Engineer: A tryptophan sits in a loop of this target, a Crp/Fnr family transcriptional regulator from Jatrophihabitans, facing a 70-residue helical minibinder.

The target sequence is: MPGEKSRLVSELADYATFADCSKSDITALVDAGGRFTLPAGWPLVQEGIPADACYVLTEGTALVFSQREQIAEIGAGDLVGETTLLGGGQRTATVTSSSRVAGLRVENDALKPVLDKHPKLAEAFRAVYDAHQR

The starting binder is: MSLIDEDMEEMLKRQKKSGKEFKKFDKEERKSFLKFAKEYAKKVAKLTDSKKLKKRMKKLVDKLEKLDNQ

Predicted structure:
Amino acid sequence: MPGEKSRLVSELADYATFADCSKSDITALVDAGGRFTLPAGWPLVQEGIPADACYVLTEGTALVFSQREQIAEIGAGDLVGETTLLGGGQRTATVTSSSRVAGLRVENDALKPVLDKHPKLAEAFRAVYDAHQR
Amino acid sequence: MSLIDEDMEEMLKRQKKSGKEFKKFDKEERKSFLKFAKEYAKKVAKLTDSKKLKKRMKKLVDKLEKLDNQ
Repeated sequence: MPGEKSRLVSELADYATFADCSKSDITALVDAGGRFTLPAGWPLVQEGIPADACYVLTEGTALVFSQREQIAEIGAGDLVGETTLLGGGQRTATVTSSSRVAGLRVENDALKPVLDKHPKLAEAFRAVYDAHQR
Repeated sequence: MSLIDEDMEEMLKRQKKSGKEFKKFDKEERKSFLKFAKEYAKKVAKLTDSKKLKKRMKKLVDKLEKLDNQ
């Protein structure tokens, strides 16, 4: 029977972030991680604390702060935590839930082998990283 | 060290405010949040130079483990 992971694959496949990824790419991403949920007011990543996981939001909103100033709002379809994964551990911003949020959480150690095997997925993560560096 | 301490004190205040939302979580959502909260508290305990904050985070981990083991 289709399960929660199958639904999550379908949701992620429709996001612009993963537009060039196949269903096989996204299935591998989902299989490497699990669902997460946080109430409002919790950091997904925080300046000064190295992230050890990446998050793909499917529900809710989060606020992005740099040096305590709000610089963005993100929501469903957005990727969080890629800076530590791709940039070597440097923090750039705090991302804090502003509502209940939910989505996919993948630990970086589990994600790296998936990206090695799935070039279109790696390209998607790199594109997000490059966009955030501007 | 004080930036991490200040950020953690603010997060603890937000955690208290979010307790009502946590009560509405289903079983899977509660497990997800408790795992996240424990991992975050352990990281803070490792990073902080504050003896007081380190002790508070270790107590929080113990409390969260008891909730998780209900």

Analyst: That is the target's W42. Binder helices 1 and 2 lie against its loop, with charged target residues such as R68, R100 and R105 at the margins. Every structure and binding verdict here comes from computation, not experiment. Mutations are always in the binder, and each mutant is compared with the template, the best design so far.

Engineer: What does S18A + F25H do?

Analyst: S18, in helix 1, touches target P39 and hydrogen-bonds to W42. F25, in the following loop, rests against target T37, L38, P39 and R100. Predicted binding is reduced, with no reliable placement of the binder. Losing either the hydroxyl or the hydrophobic ring could be responsible.

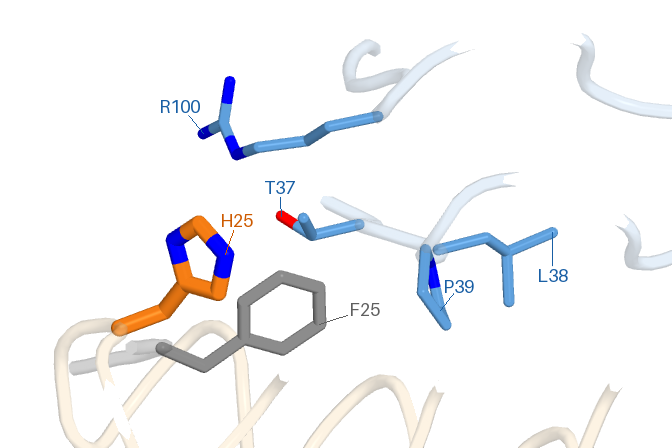
F25H, overlaid on the template's pose near T37, L38, P39 and R100, with the old side chain gray, the new one orange and target residues blue. In every panel, a dashed line is a polar contact in that particular model; only those that persist from model to model count as bonds in the text.

Engineer: And F25H alone?

Analyst: This changes only the ring lying on that T37 patch. The mutant ranks lower, again without a settled pose, so F25H suffices to do harm. Histidine is probably too polar to replace phenylalanine there.

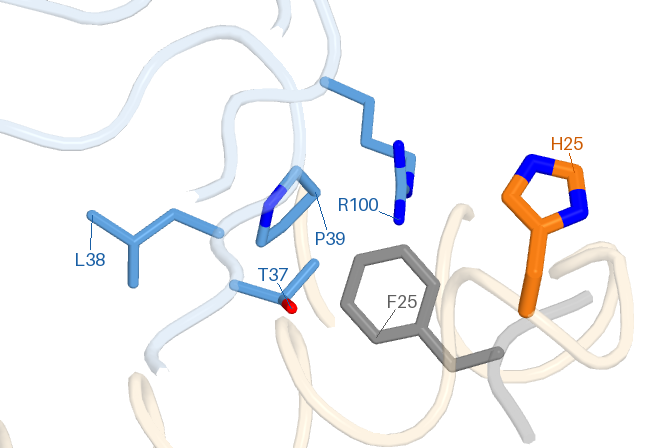
F25H, overlaid on the template's pose beside target T37, L38, P39 and R100.

Engineer: What about E28D?

Analyst: E28, in helix 2, has no consistent target contact. Shortening it is predicted to be tolerated. Aspartate keeps the charge and makes no lasting contact either, so the template stays.

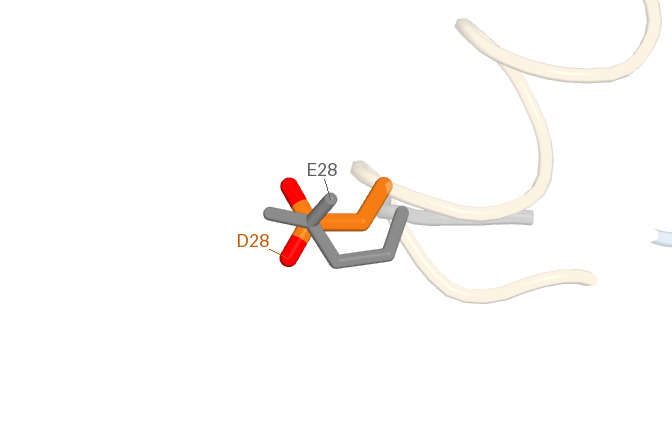
E28D, with no target residue near enough to draw.

Engineer: How does E21Y + Y40L fare?

Analyst: E21, in helix 1, touches target P39 and A40 and hydrogen-bonds to the A40 backbone. Y40, in helix 2, lies against target P43, Q46 and I49, hydrogen-bonding to Q46. Predicted binding is greatly improved, and this becomes the template.

Y21 rests on P39, and L40 on W42 and P43. Binder L60, in helix 3, now reaches W42 too, and binder M8 meets Q46, though a few other contacts lapse. The smaller leucine may let the helices close around the tryptophan, but neither mutation is isolated.

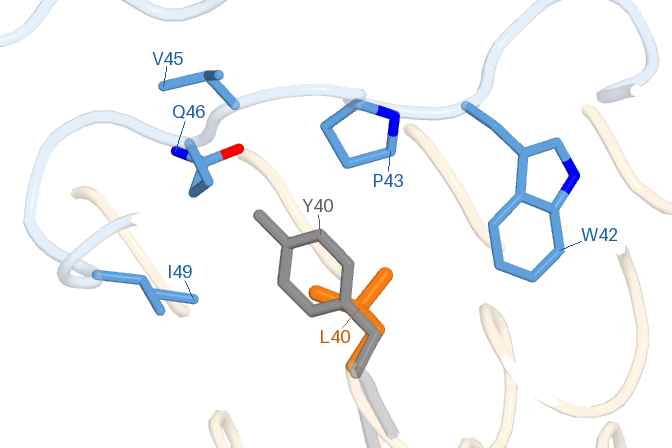
Y40L among target W42, P43, V45, Q46 and I49.

Engineer: What happens with R14K + F36E?

Analyst: R14, in helix 1, has no steady partner in this template. Binder F36, in helix 2, sits against target L38, W42, P43 and L44. The pair is predicted to be advantageous, and both mutations carry forward.

K14 touches target G41. E36 stays against L38, hydrogen-bonds to target Y55 and forms a salt bridge with R105. A carboxylate plausibly suits this border between hydrophobic and polar surface, though the credit cannot be divided.

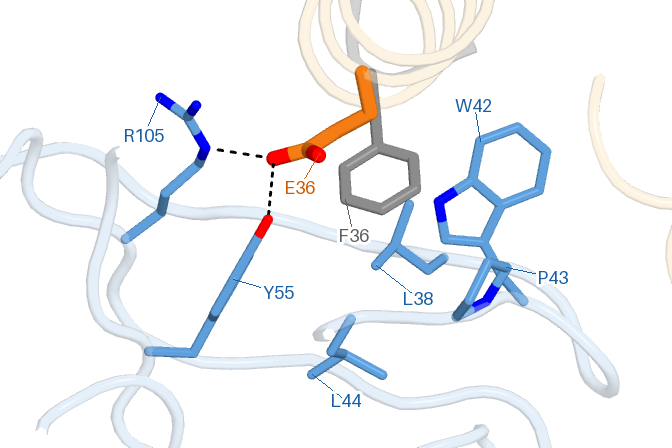
F36E with target L38, W42, P43, L44, Y55 and R105.

Engineer: And E29S + A37L?

Analyst: Both are in helix 2. E29 lies against target T37, hydrogen-bonds to it and pairs with R100, while A37 touches W42. This mutant ranks far lower and has no dependable pose. Serine cannot make the salt bridge, and leucine may crowd the tryptophan.

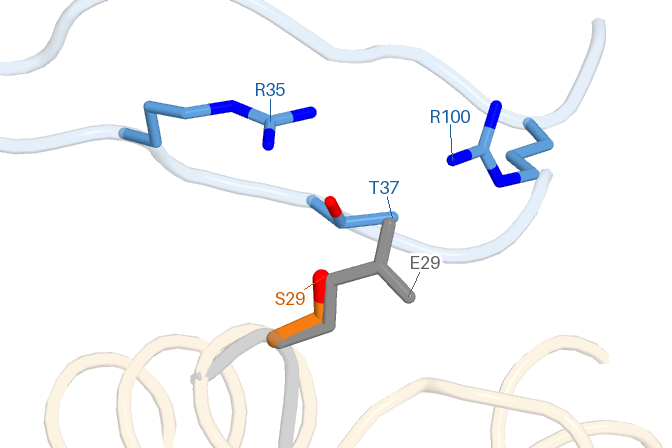
E29S, overlaid on the template's pose near target R35, T37 and R100.

Engineer: What of F25E + E39S?

Analyst: F25 now touches only target T37. Binder E39, in helix 2, pairs with target R105 but also lies near the acidic D52 and E107. Predicted binding is sharply reduced, and the binder's position becomes uncertain. A charge at 25 may fail as the polar histidine does, although the lost salt bridge could also matter.

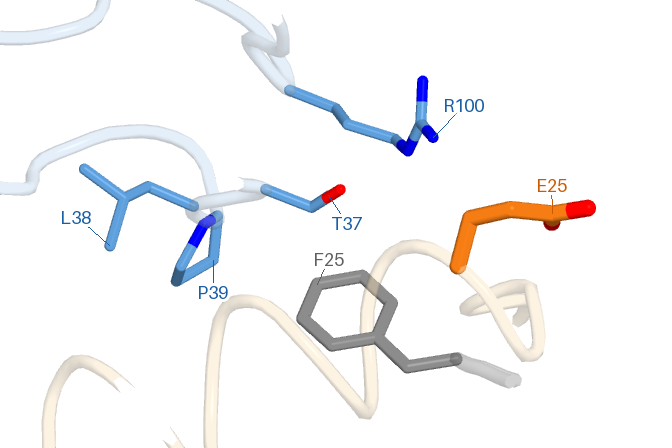
F25E, overlaid on the template's pose by target T37, L38, P39 and R100.

Engineer: What does A37I do?

Analyst: The A37 methyl group sits against target W42. The mutation is predicted to be severely damaging. Isoleucine still touches W42, and binder E36 gains contact with it, but binder L40 leaves P43 and L60 leaves W42. The extra bulk seems to wedge the surrounding packing apart, which would also fit the leucine mutant.

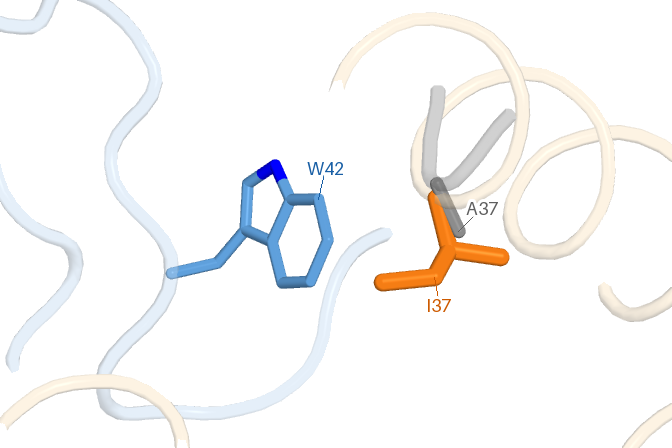
A37I next to target W42.

Engineer: How about K14R + S32Y?

Analyst: K14 touches target G41, and S32, in helix 2, touches the target's F36. The mutant ranks much lower, with no trustworthy pose. Earlier templates dock with arginine at 14, so I suspect the tyrosine is too large, but that is an inference.

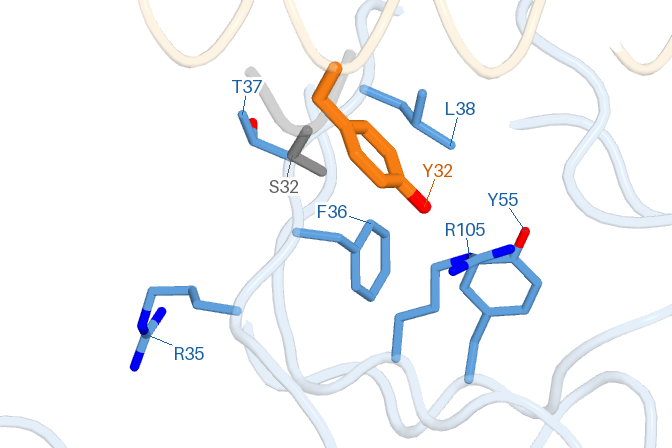
S32Y near target R35, F36, T37, L38, Y55 and R105.

Engineer: And K43R?

Analyst: K43, in helix 2, lies along target I49, hydrogen-bonds to the P50 backbone and pairs with D52. Predicted binding is heavily reduced. Arginine keeps I49 and D52 but loses the backbone bond. The links from binder D7 to Q46 and binder E39 to R105 also disappear. Lysine's compact tip apparently fits where a broad guanidinium does not.

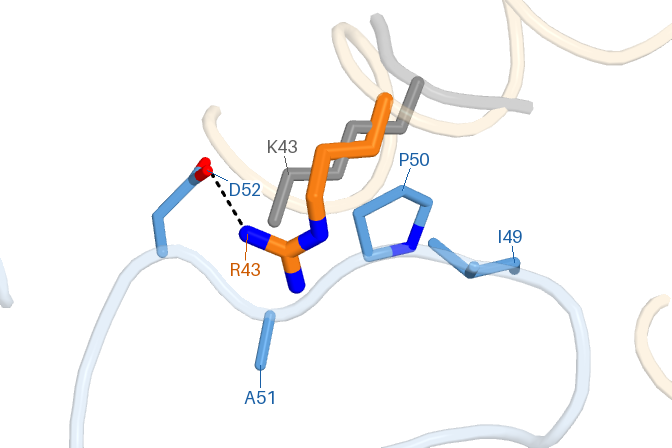
K43R beside target I49, P50, A51 and D52.

Engineer: What about S18V?

Analyst: In this template, S18 has no stable target contact. The mutant ranks higher and becomes the template. Valine only grazes target P39, and binder Y21 loses its contact there. A nonpolar group may suit the proline, but the contacts do not really explain the gain.

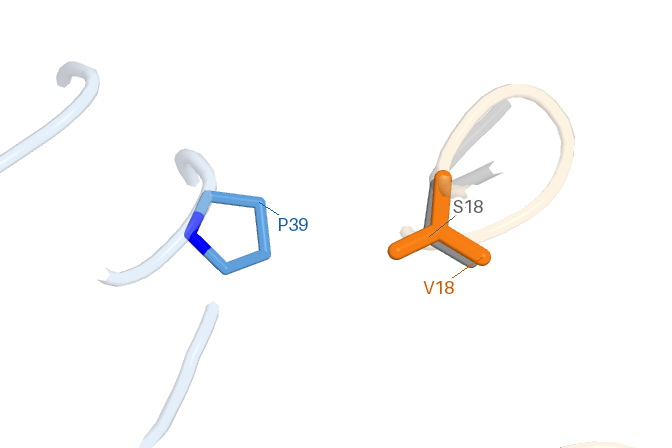
S18V near target P39.

Engineer: What follows from Q15E + K43R?

Analyst: Q15, in helix 1, rests on target W42 and hydrogen-bonds to the backbone of A40 and G41. K43 still holds I49, P50 and D52. The combination is predicted to be strongly damaging.

E15 has no steady contact, perhaps because glutamate cannot donate hydrogen bonds to backbone carbonyls. R43 only brushes target L44, Q46 and I49, and binder M8 and L60 lose their packing. Since K43R ranks far lower by itself, the share due to Q15E is unclear.

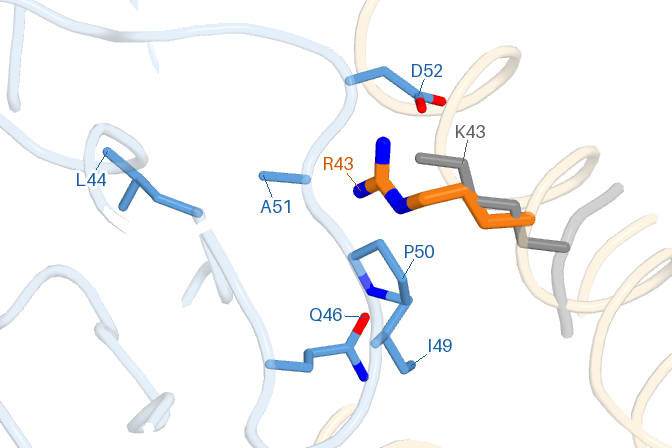
K43R with target L44, Q46, I49, P50, A51 and D52.

Engineer: And D7N + M11Q?

Analyst: Both are in helix 1. D7 hydrogen-bonds to target Q46 and pairs with R68, while M11 covers W42 and P43. The mutant ranks far below the template. N7 bonds to the target's E47 backbone instead, and Q11 keeps only P43. Losing the charge pair, the hydrophobic cover on W42, or both could explain it.

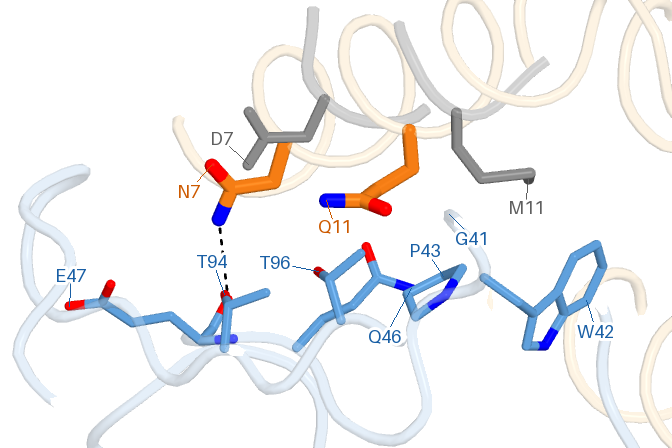
M11Q and D7N near target G41, W42, P43, Q46, E47, T94 and T96.

Engineer: How does D7N + F33V compare?

Analyst: D7 has those same partners, and F33, in helix 2, spans target L38, P39 and W42. Predicted binding is greatly reduced. N7 hydrogen-bonds to R68 without a salt bridge, and V33 reaches only P39. Binder M8 also leaves Q46 and I49, despite new contacts elsewhere. Valine looks too short, but D7N is common to both mutants and could account for much of the loss.

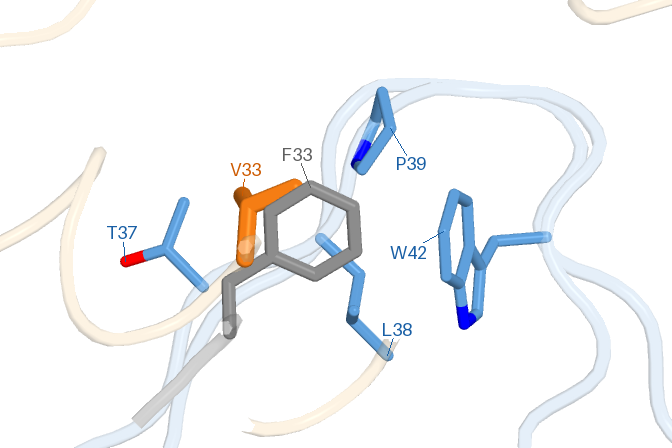
F33V against target T37, L38, P39 and W42.

Engineer: What does E28D + A37I give?

Analyst: In this template E28 pairs with target R35 and lies near the like-charged E4, while A37 touches W42. The pair is predicted to be very damaging. D28 makes no steady contact, and I37 again keeps W42 while binder L60 loses it. The single mutants point to isoleucine, although E28 now has a salt bridge to lose.

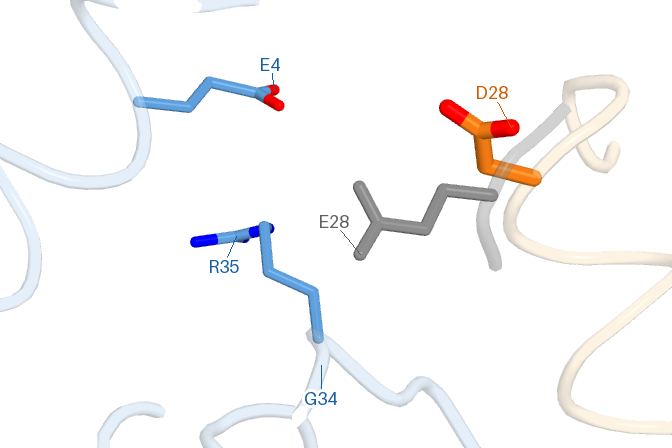
E28D near target E4, G34 and R35.

Engineer: And K35H?

Analyst: K35, in helix 2, pairs with target E107 but sits close to the positive R105. Predicted binding is essentially unchanged, so lysine stays. Histidine just skims both residues, and losing an attraction and a repulsion together may roughly cancel.

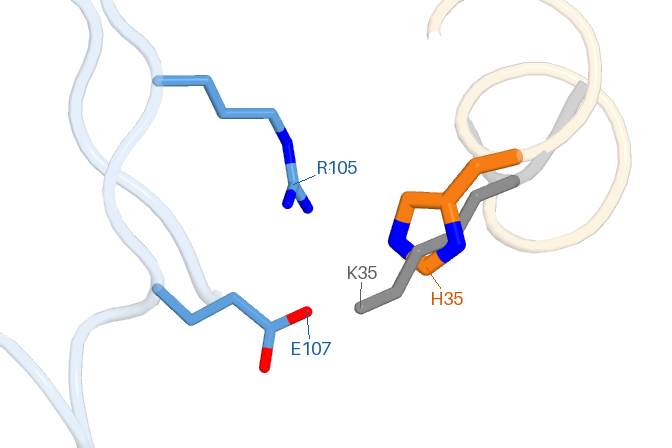
K35H beside target R105 and E107.

Engineer: Which design comes out best?

Analyst: The one with R14K + S18V + E21Y + F36E + Y40L. It ranks far higher than the start, with a confidently predicted interface.

Its sequence is: MSLIDEDMEEMLKKQKKVGKYFKKFDKEERKSFLKEAKELAKKVAKLTDSKKLKKRMKKLVDKLEKLDNQ

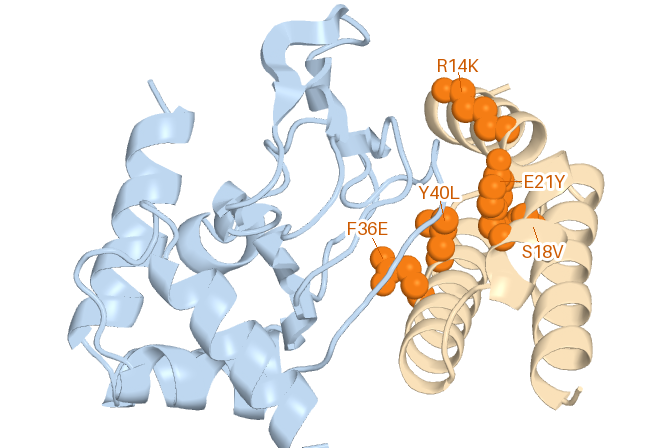
The final complex, with the target pale blue, the binder pale orange and side chains changed from the start as orange spheres.

Engineer: So what does this target want from a binder?

Analyst: The predictions favor a snug, mostly hydrophobic enclosure for target W42, made from binder M11, F33, L40 and L60 around a small A37. Binder Q15 bonds to the neighboring backbone, M8 covers target Q46 and I49, and F25 rests on T37.

Around that core, they favor binder acids facing target arginines: D7 with R68, E29 with R35 and R100, and E36 and E39 with R105. Binder position 43 prefers lysine, reaching P50 and D52, and 18 prefers valine to serine, while 35 has some latitude.

The clearest things to avoid are bulk at binder position 37, arginine at 43 and a polar residue at 25. Enlarging 32, shrinking 33, making 11 polar, putting a charge at 15 or removing the acids also looks unfavorable, though that evidence comes only from paired mutations.